User: What is the target, and where does the binder sit on it?

Model: It is a NinX family phage protein from Pseudomonas, possibly a single domain of it. The site combines strand residues, a short helical stretch and a loop.

User: Here are the sequences.

Target: MSETVEVNTCDLEGPALNWAVAFAENEQGLNIVKRWRMVALHNALYVPSSDWSQGGPLITKYLIEFAVEHARTICAYLCDENGMNISGCSYGDTHLIAACRAIVTARLGETVNVPAELIK

Starting minibinder, 66 residues: MSEAEKAANEAFRKAMELAAAGKVNADGLYDEYLEQMRQAVAQIRREGSEDFEEFFLQYQIMLQLQ

A model of the two together, with the target as the first chain:
Amino acid sequence: MSETVEVNTCDLEGPALNWAVAFAENEQGLNIVKRWRMVALHNALYVPSSDWSQGGPLITKYLIEFAVEHARTICAYLCDENGMNISGCSYGDTHLIAACRAIVTARLGETVNVPAELIK
Amino acid sequence: MSEAEKAANEAFRKAMELAAAGKVNADGLYDEYLEQMRQAVAQIRREGSEDFEEFFLQYQIMLQLQ
């Protein structure tokens, strides 16, 4: 039985963030390769926080907009159909990280229980 | 860790290095690691290892990247 660790969504990164996105999306076949701290959907590696081909569709789905902040930090937020910001800013070092954190915040809140094997 | 499990770990590690470098199709080396992995996982299954399912998932990931 895997144990979980409560993590602030704003601190999620790497495999933990990728897992949290899959969990928020209710993805089928969500698997963890514990030994290598990798996340997969069925047998395909899942890395939306670093692969534009995976993260780009999520940006479209959630109508995400971006702002470049001081010190090159990226703010991402979800919009409604009228273009109104409905989530407030989530921050990241890259567009994909910020977008993934914004999605997880909107779907799961400010904290997420993440399988412990993904935190190291 | 059994010798088969060590072989599986080595094959997966090397395969992931090739994938990260964009070299899955470069010279047949990935396919050699894939065959090593297949043989190791088959042996892990015969040994009755409780970790079989995780090694099998790793093998399936290697097949997907091929």

Which parts meet?

Model: The binder's first and third helices face the target from N31 to L45. Every structure and binding outcome discussed here is a computational prediction, not a measurement.

User: What does the binder mutation D51N do, in the third helix?

Model: It is predicted to be harmless, ranking about level with the start, which remains the current lead. D51 only grazes the target's R35, and N51 has no lasting target contact. Binder E54 also loses its contacts with target V33 and K34, at no evident cost.

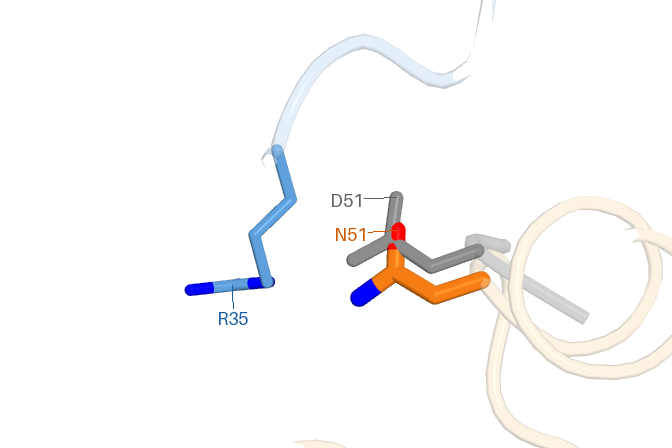
D51N near target R35, with the old side chain gray, the new one orange and target residues blue. Throughout, dashed lines are the polar contacts of just the one model drawn; some don't hold up in repeat predictions, and the text doesn't count them.

User: And E54A, further along that helix?

Model: This variant scores far below the start. E54 lies against target V33 and K34 and hydrogen-bonds to the backbone of K34 and R35. Alanine has neither the reach nor the polar tip for that, which may be why the binder cannot be placed reliably.

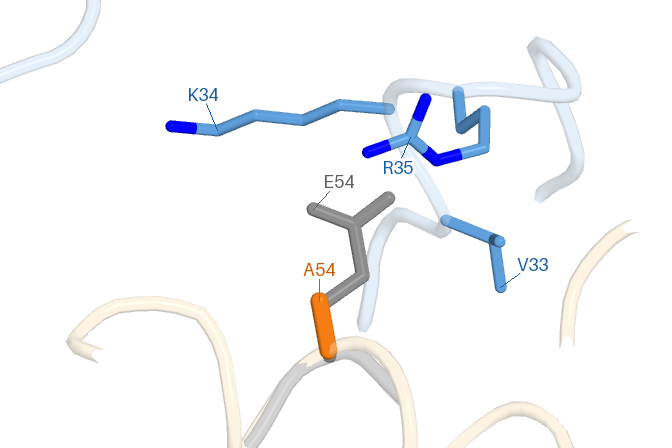
E54A overlaid on the earlier pose, with target V33, K34 and R35.

User: What about I61R, also in the third helix?

Model: The predicted effect is strongly negative. I61 nestles against N43 and L45 in the target's loop, and with arginine the binding mode becomes uncertain. A long, charged side chain probably suits this spot poorly compared with a compact hydrophobic one.

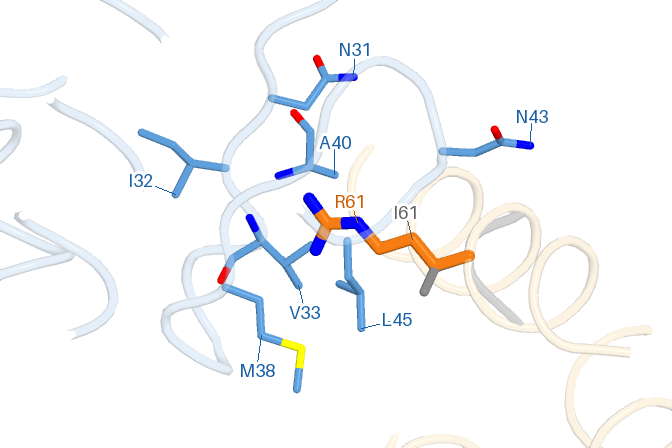
I61R overlaid on the earlier pose, with target residues including N43 and L45.

User: Suppose N9L in the first helix is paired with Q58F in the third.

Model: The pair ranks much worse, with no dependable model of the complex. Binder N9 hydrogen-bonds to target R35 and Q58 to W36, while also touching W36 and V33 respectively. Neither hydrophobic replacement can make such a bond, though their separate effects are unknown.

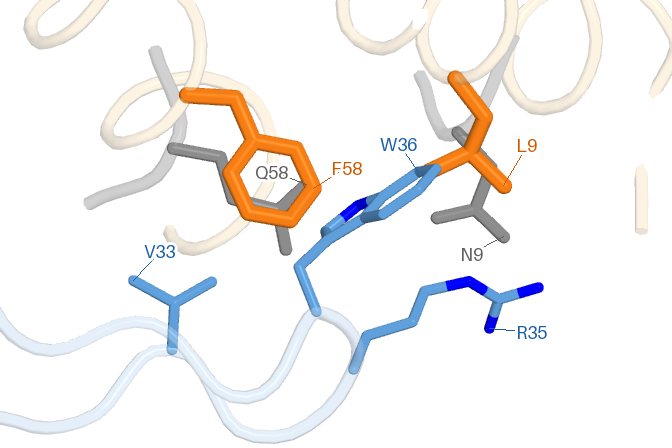
N9L and Q58F with target V33, R35 and W36.

User: How do F52V and Q64N fare, both in the third helix?

Model: Together they are predicted to be helpful, and this variant becomes the current lead. Position 52 has no persistent target contact with either residue. Q64 touches target N43 and A44, while the shorter N64 keeps only N43. These contacts do not explain the gain, and neither mutation can be credited alone.

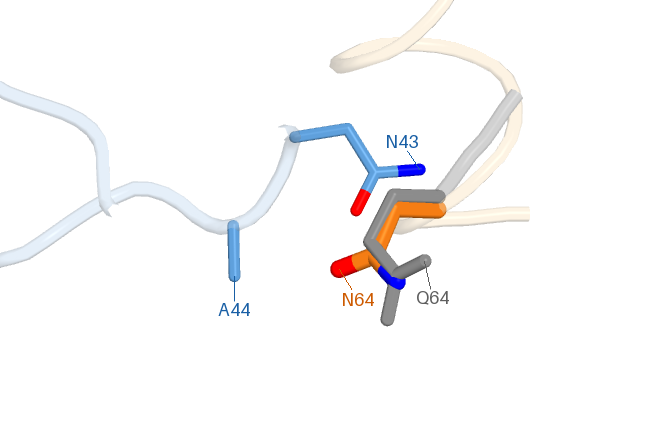
Q64N beside target N43 and A44.

User: What happens with F12L in the first helix?

Model: It is predicted to destabilize the complex greatly. F12 rests against target W36 and M38, and leucine leaves the binder without a clear placement. Both are hydrophobic, so the broad aromatic face is probably what matters.

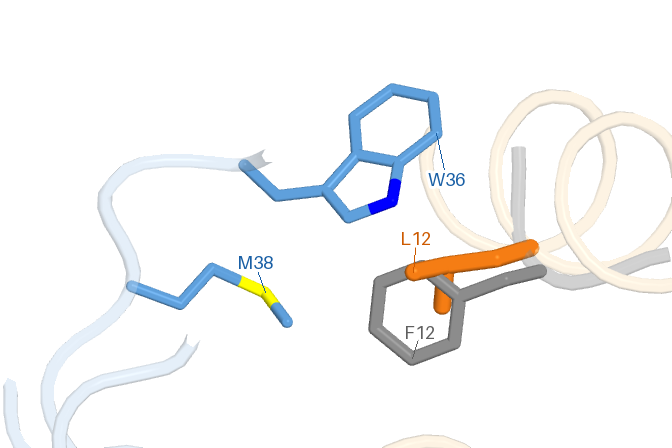
F12L with target W36 and M38.

User: And Q60E in the third helix?

Model: It scores above the current lead and replaces it, joining F52V and Q64N. The mutation adds a negative charge with little change in shape. Both residues merely brush target N43, so the contacts leave the improvement unexplained.

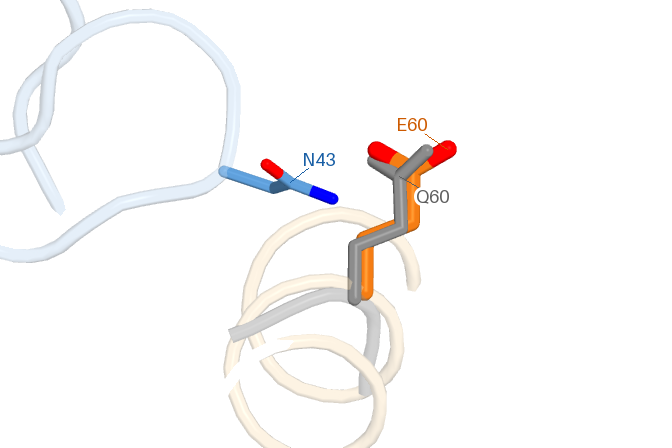
Q60E next to target N43.

User: What does L65E do, near the binder's C-terminus?

Model: It is predicted to be very harmful, and the docking becomes unreliable. L65 makes only marginal contact with target L45, too little to account for such a drop. A charge may be unwelcome beside that hydrophobic residue, or the leucine may support the binder's own fold.

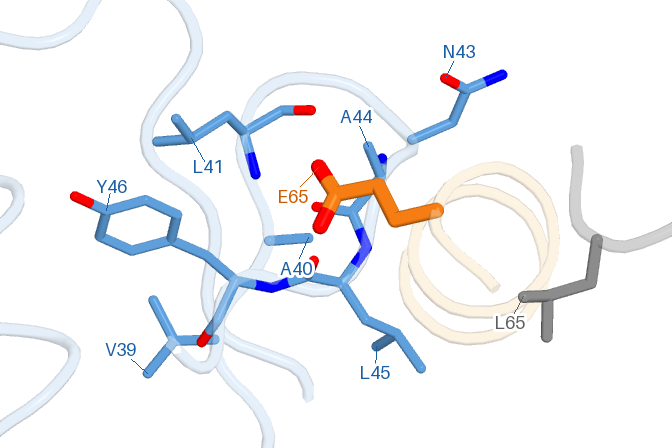
L65E overlaid on the earlier pose, with target residues V39, A40, L41 and N43 through Y46.

User: How about N9D with I61E?

Model: The variant ranks far worse, and no trustworthy arrangement emerges. Aspartate could in principle pair with target R35, N9's hydrogen-bond partner, but glutamate puts a charge where I61 meets target N43 and L45. That echoes I61R, although either mutation could be responsible.

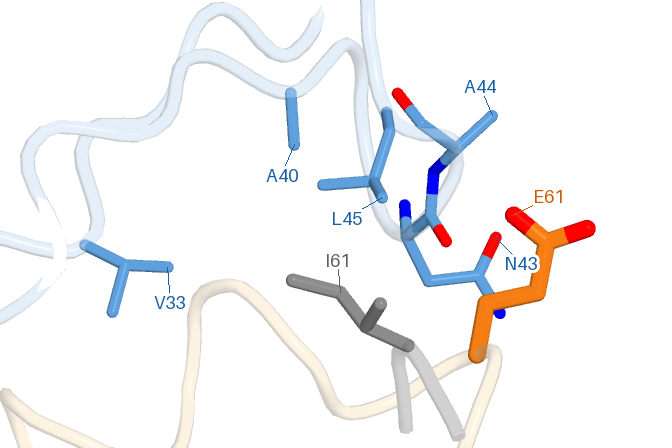
I61E overlaid on the earlier pose, with target residues including N43 and L45.

User: What if I61M comes with N64I?

Model: They score far below the current lead, and the binder's position is unresolved. Methionine keeps position 61 hydrophobic but swaps a branched shape for a flexible one, while isoleucine removes N64's amide beside target N43. Greasy side chains alone seem insufficient at this loop.

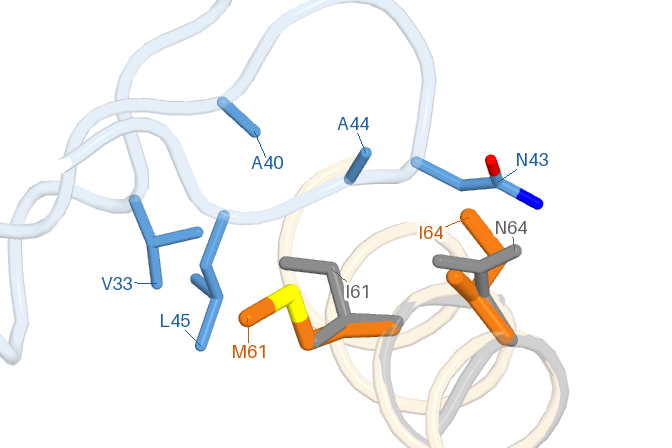
I61M and N64I overlaid on the earlier pose, with target V33, A40, N43, A44 and L45.

User: And N9E together with Q58H?

Model: The predicted effect is heavily negative. E9 forms a salt bridge with target R35 in place of N9's hydrogen bond, and no longer touches W36. H58 keeps target V33 and reaches R35, but lacks Q58's hydrogen bond to W36.

Binder D51 also gains a salt bridge to R35, and E54 and F55 settle against it. Meanwhile E54 loses its packing with V33 and K34, and L57 loses V33. Extra contacts around the arginine apparently cannot repay those lost nearby.

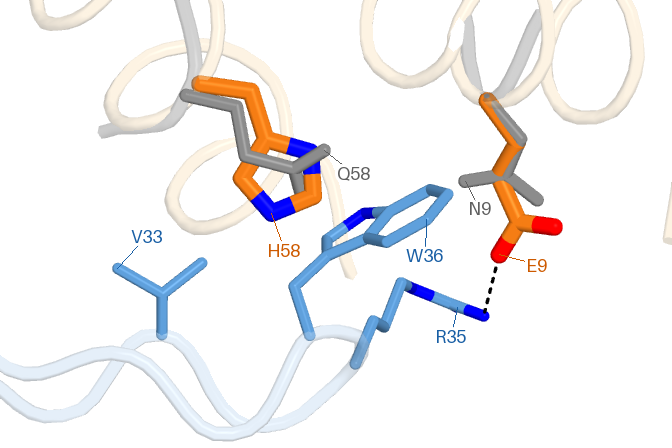
N9E and Q58H with target V33, R35 and W36.

User: What about L57Y and N64Y, both in the third helix?

Model: This variant ranks much worse and yields no convincing complex. L57 fits against target N31 and V33, and N64 against N43. Bulky rings could crowd either spot, and the result cannot say which.

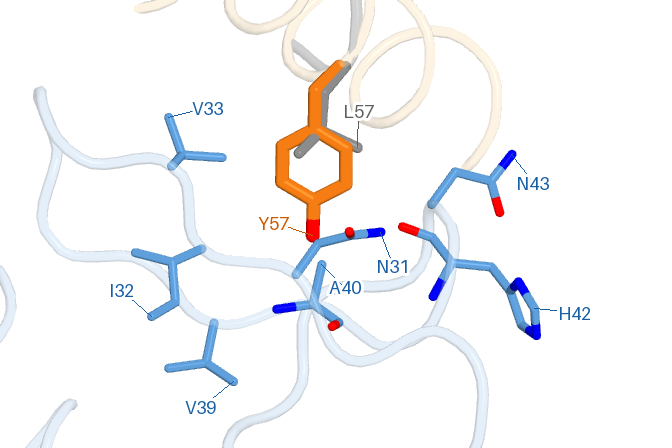
L57Y overlaid on the earlier pose, with target residues including N31 and V33.

User: How does E54M with I61T do?

Model: The combination is predicted to be severely destabilizing, leaving the binding mode undetermined. Methionine cannot reproduce E54's hydrogen bonds to the target backbone, and threonine offers N43 and L45 less hydrophobic surface than I61. Either loss could matter.

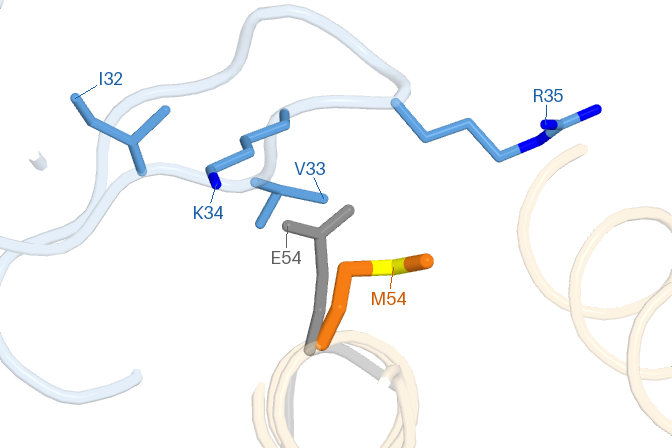
E54M overlaid on the earlier pose, with target I32 through R35.

User: And L57M by itself?

Model: It scores far below the current lead. Leucine touches both N31 and V33 on the target, whereas methionine retains only N31. Leucine's forked end probably fits the valine in a way that an unbranched chain does not.

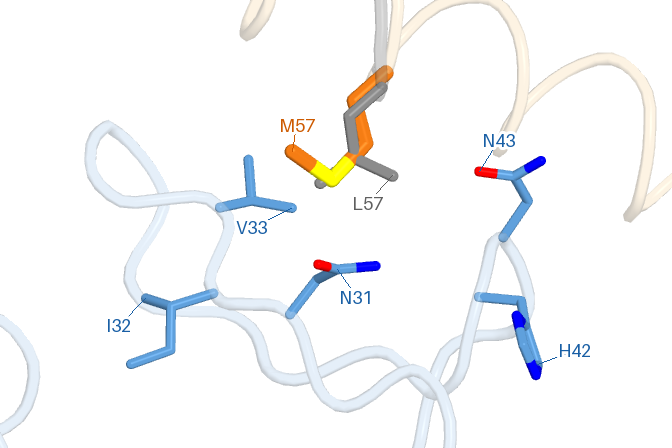
L57M with target N31, I32, V33, H42 and N43.

User: What comes of N9R plus L57I?

Model: They are predicted to be very harmful, and the binder finds no well-defined position. Arginine puts a positive charge where N9 bonds to the target's positive R35. Isoleucine branches nearer the backbone than leucine, which could spoil the fit to target N31 and V33. The two effects cannot be separated.

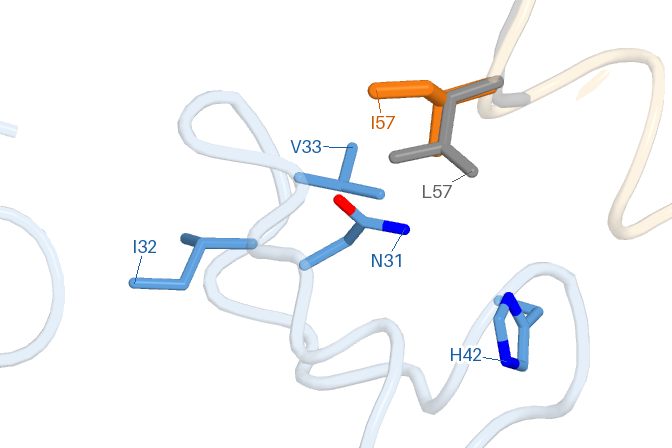
L57I overlaid on the earlier pose, with target N31, I32, V33 and H42.

User: And R13K in the first helix, with E54Q?

Model: This pair is predicted to stabilize the complex and becomes the current lead. K13 lies against target W36, as R13 did. Q54 still touches K34 and bonds to its backbone, but trades the R35 backbone bond for one to I32 and lets go of V33. Binder N9 also slips off W36.

Glutamine can donate hydrogen bonds as well as accept them, which may suit this stretch of target backbone, though R13K could equally contribute.

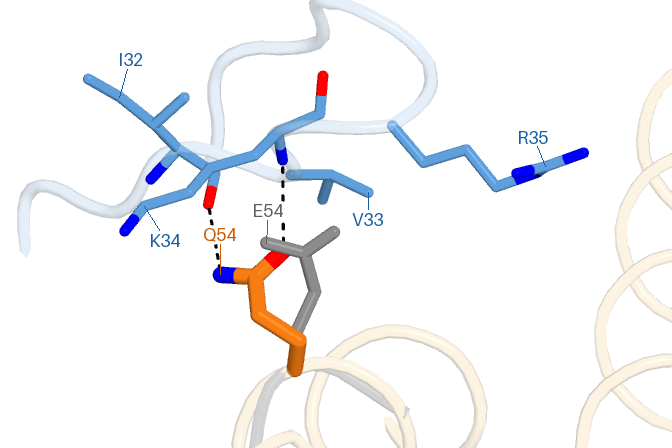
E54Q with target I32 through R35.

User: What does N9A do?

Model: It ranks far worse than the current lead. N9 lies along target R35 and hydrogen-bonds to it. Alanine loses both interactions and only skims W36, and the binder shifts, suggesting that the asparagine helps hold the first helix in place.

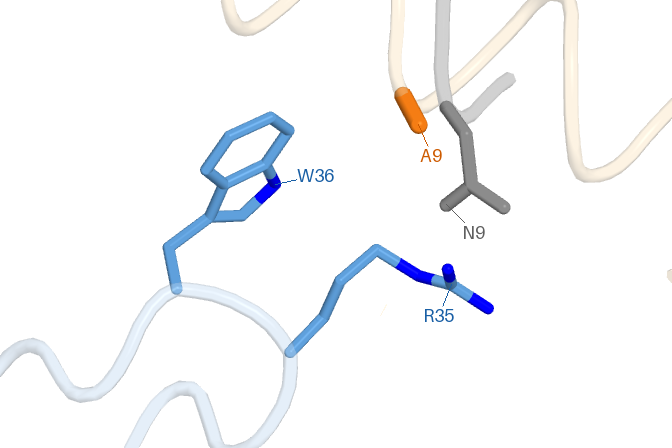
N9A with target R35 and W36.

User: How about Q54L with Q58M?

Model: The predicted effect is strongly negative, with no reliable placement. Q54 bonds to the target backbone at I32 and K34, while Q58 bonds to W36 and touches V33. Both replacements are nonpolar, so lost hydrogen bonding is a plausible cause, at either position or both.

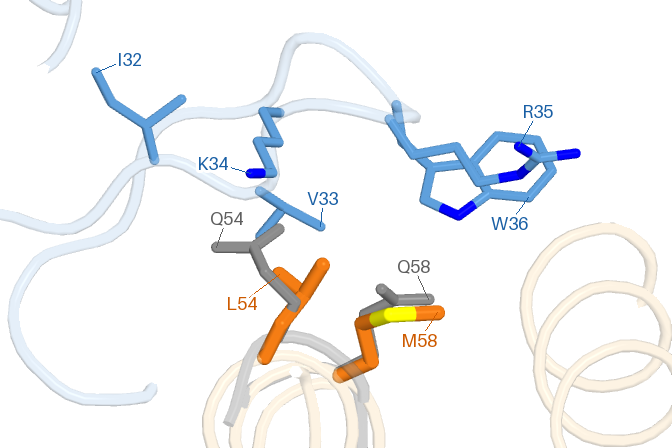
Q54L and Q58M with target I32 through W36.

User: Which design comes out best overall?

Model: The one carrying R13K, F52V, E54Q, Q60E and Q64N. It ranks far better than the start, and its interface is predicted with confidence.

Final sequence: MSEAEKAANEAFKKAMELAAAGKVNADGLYDEYLEQMRQAVAQIRREGSEDVEQFFLQYEIMLNLQ

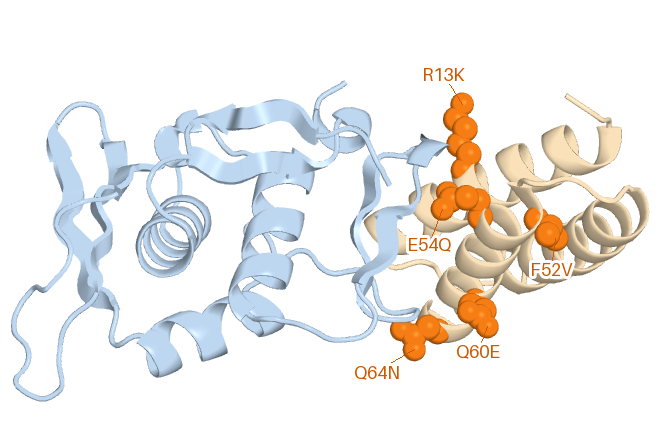
The final complex, with the target pale blue, the binder pale orange and side chains that differ from the start as orange spheres.

User: So what does this target want from a binder?

Model: The predictions favor polar anchors combined with closely fitted hydrophobic side chains. The anchors are asparagine at binder position 9 for target R35, a hydrogen-bonding residue at 54 for the backbone around K34, and glutamine at 58 for W36. The best design has glutamine at 54, and position 58 is only ever changed alongside other mutations.

For packing, they favor aromatic F12 against target W36 and M38, L57 against N31 and V33, and I61 against N43 and L45. Binder K13, M16 and N64 complete the interface at W36, M38 and N43 respectively, though M16 is untested. The gains come from conservative or peripheral mutations, and only Q60E is shown to help by itself.

The predictions argue against stripping the anchors of their polar groups, placing charge at 61 or 65, and trading contacts with V33 and W36 for salt bridges to R35. Even mild hydrophobic swaps such as F12L and L57M are predicted to be costly, so shape appears to matter as much as chemistry.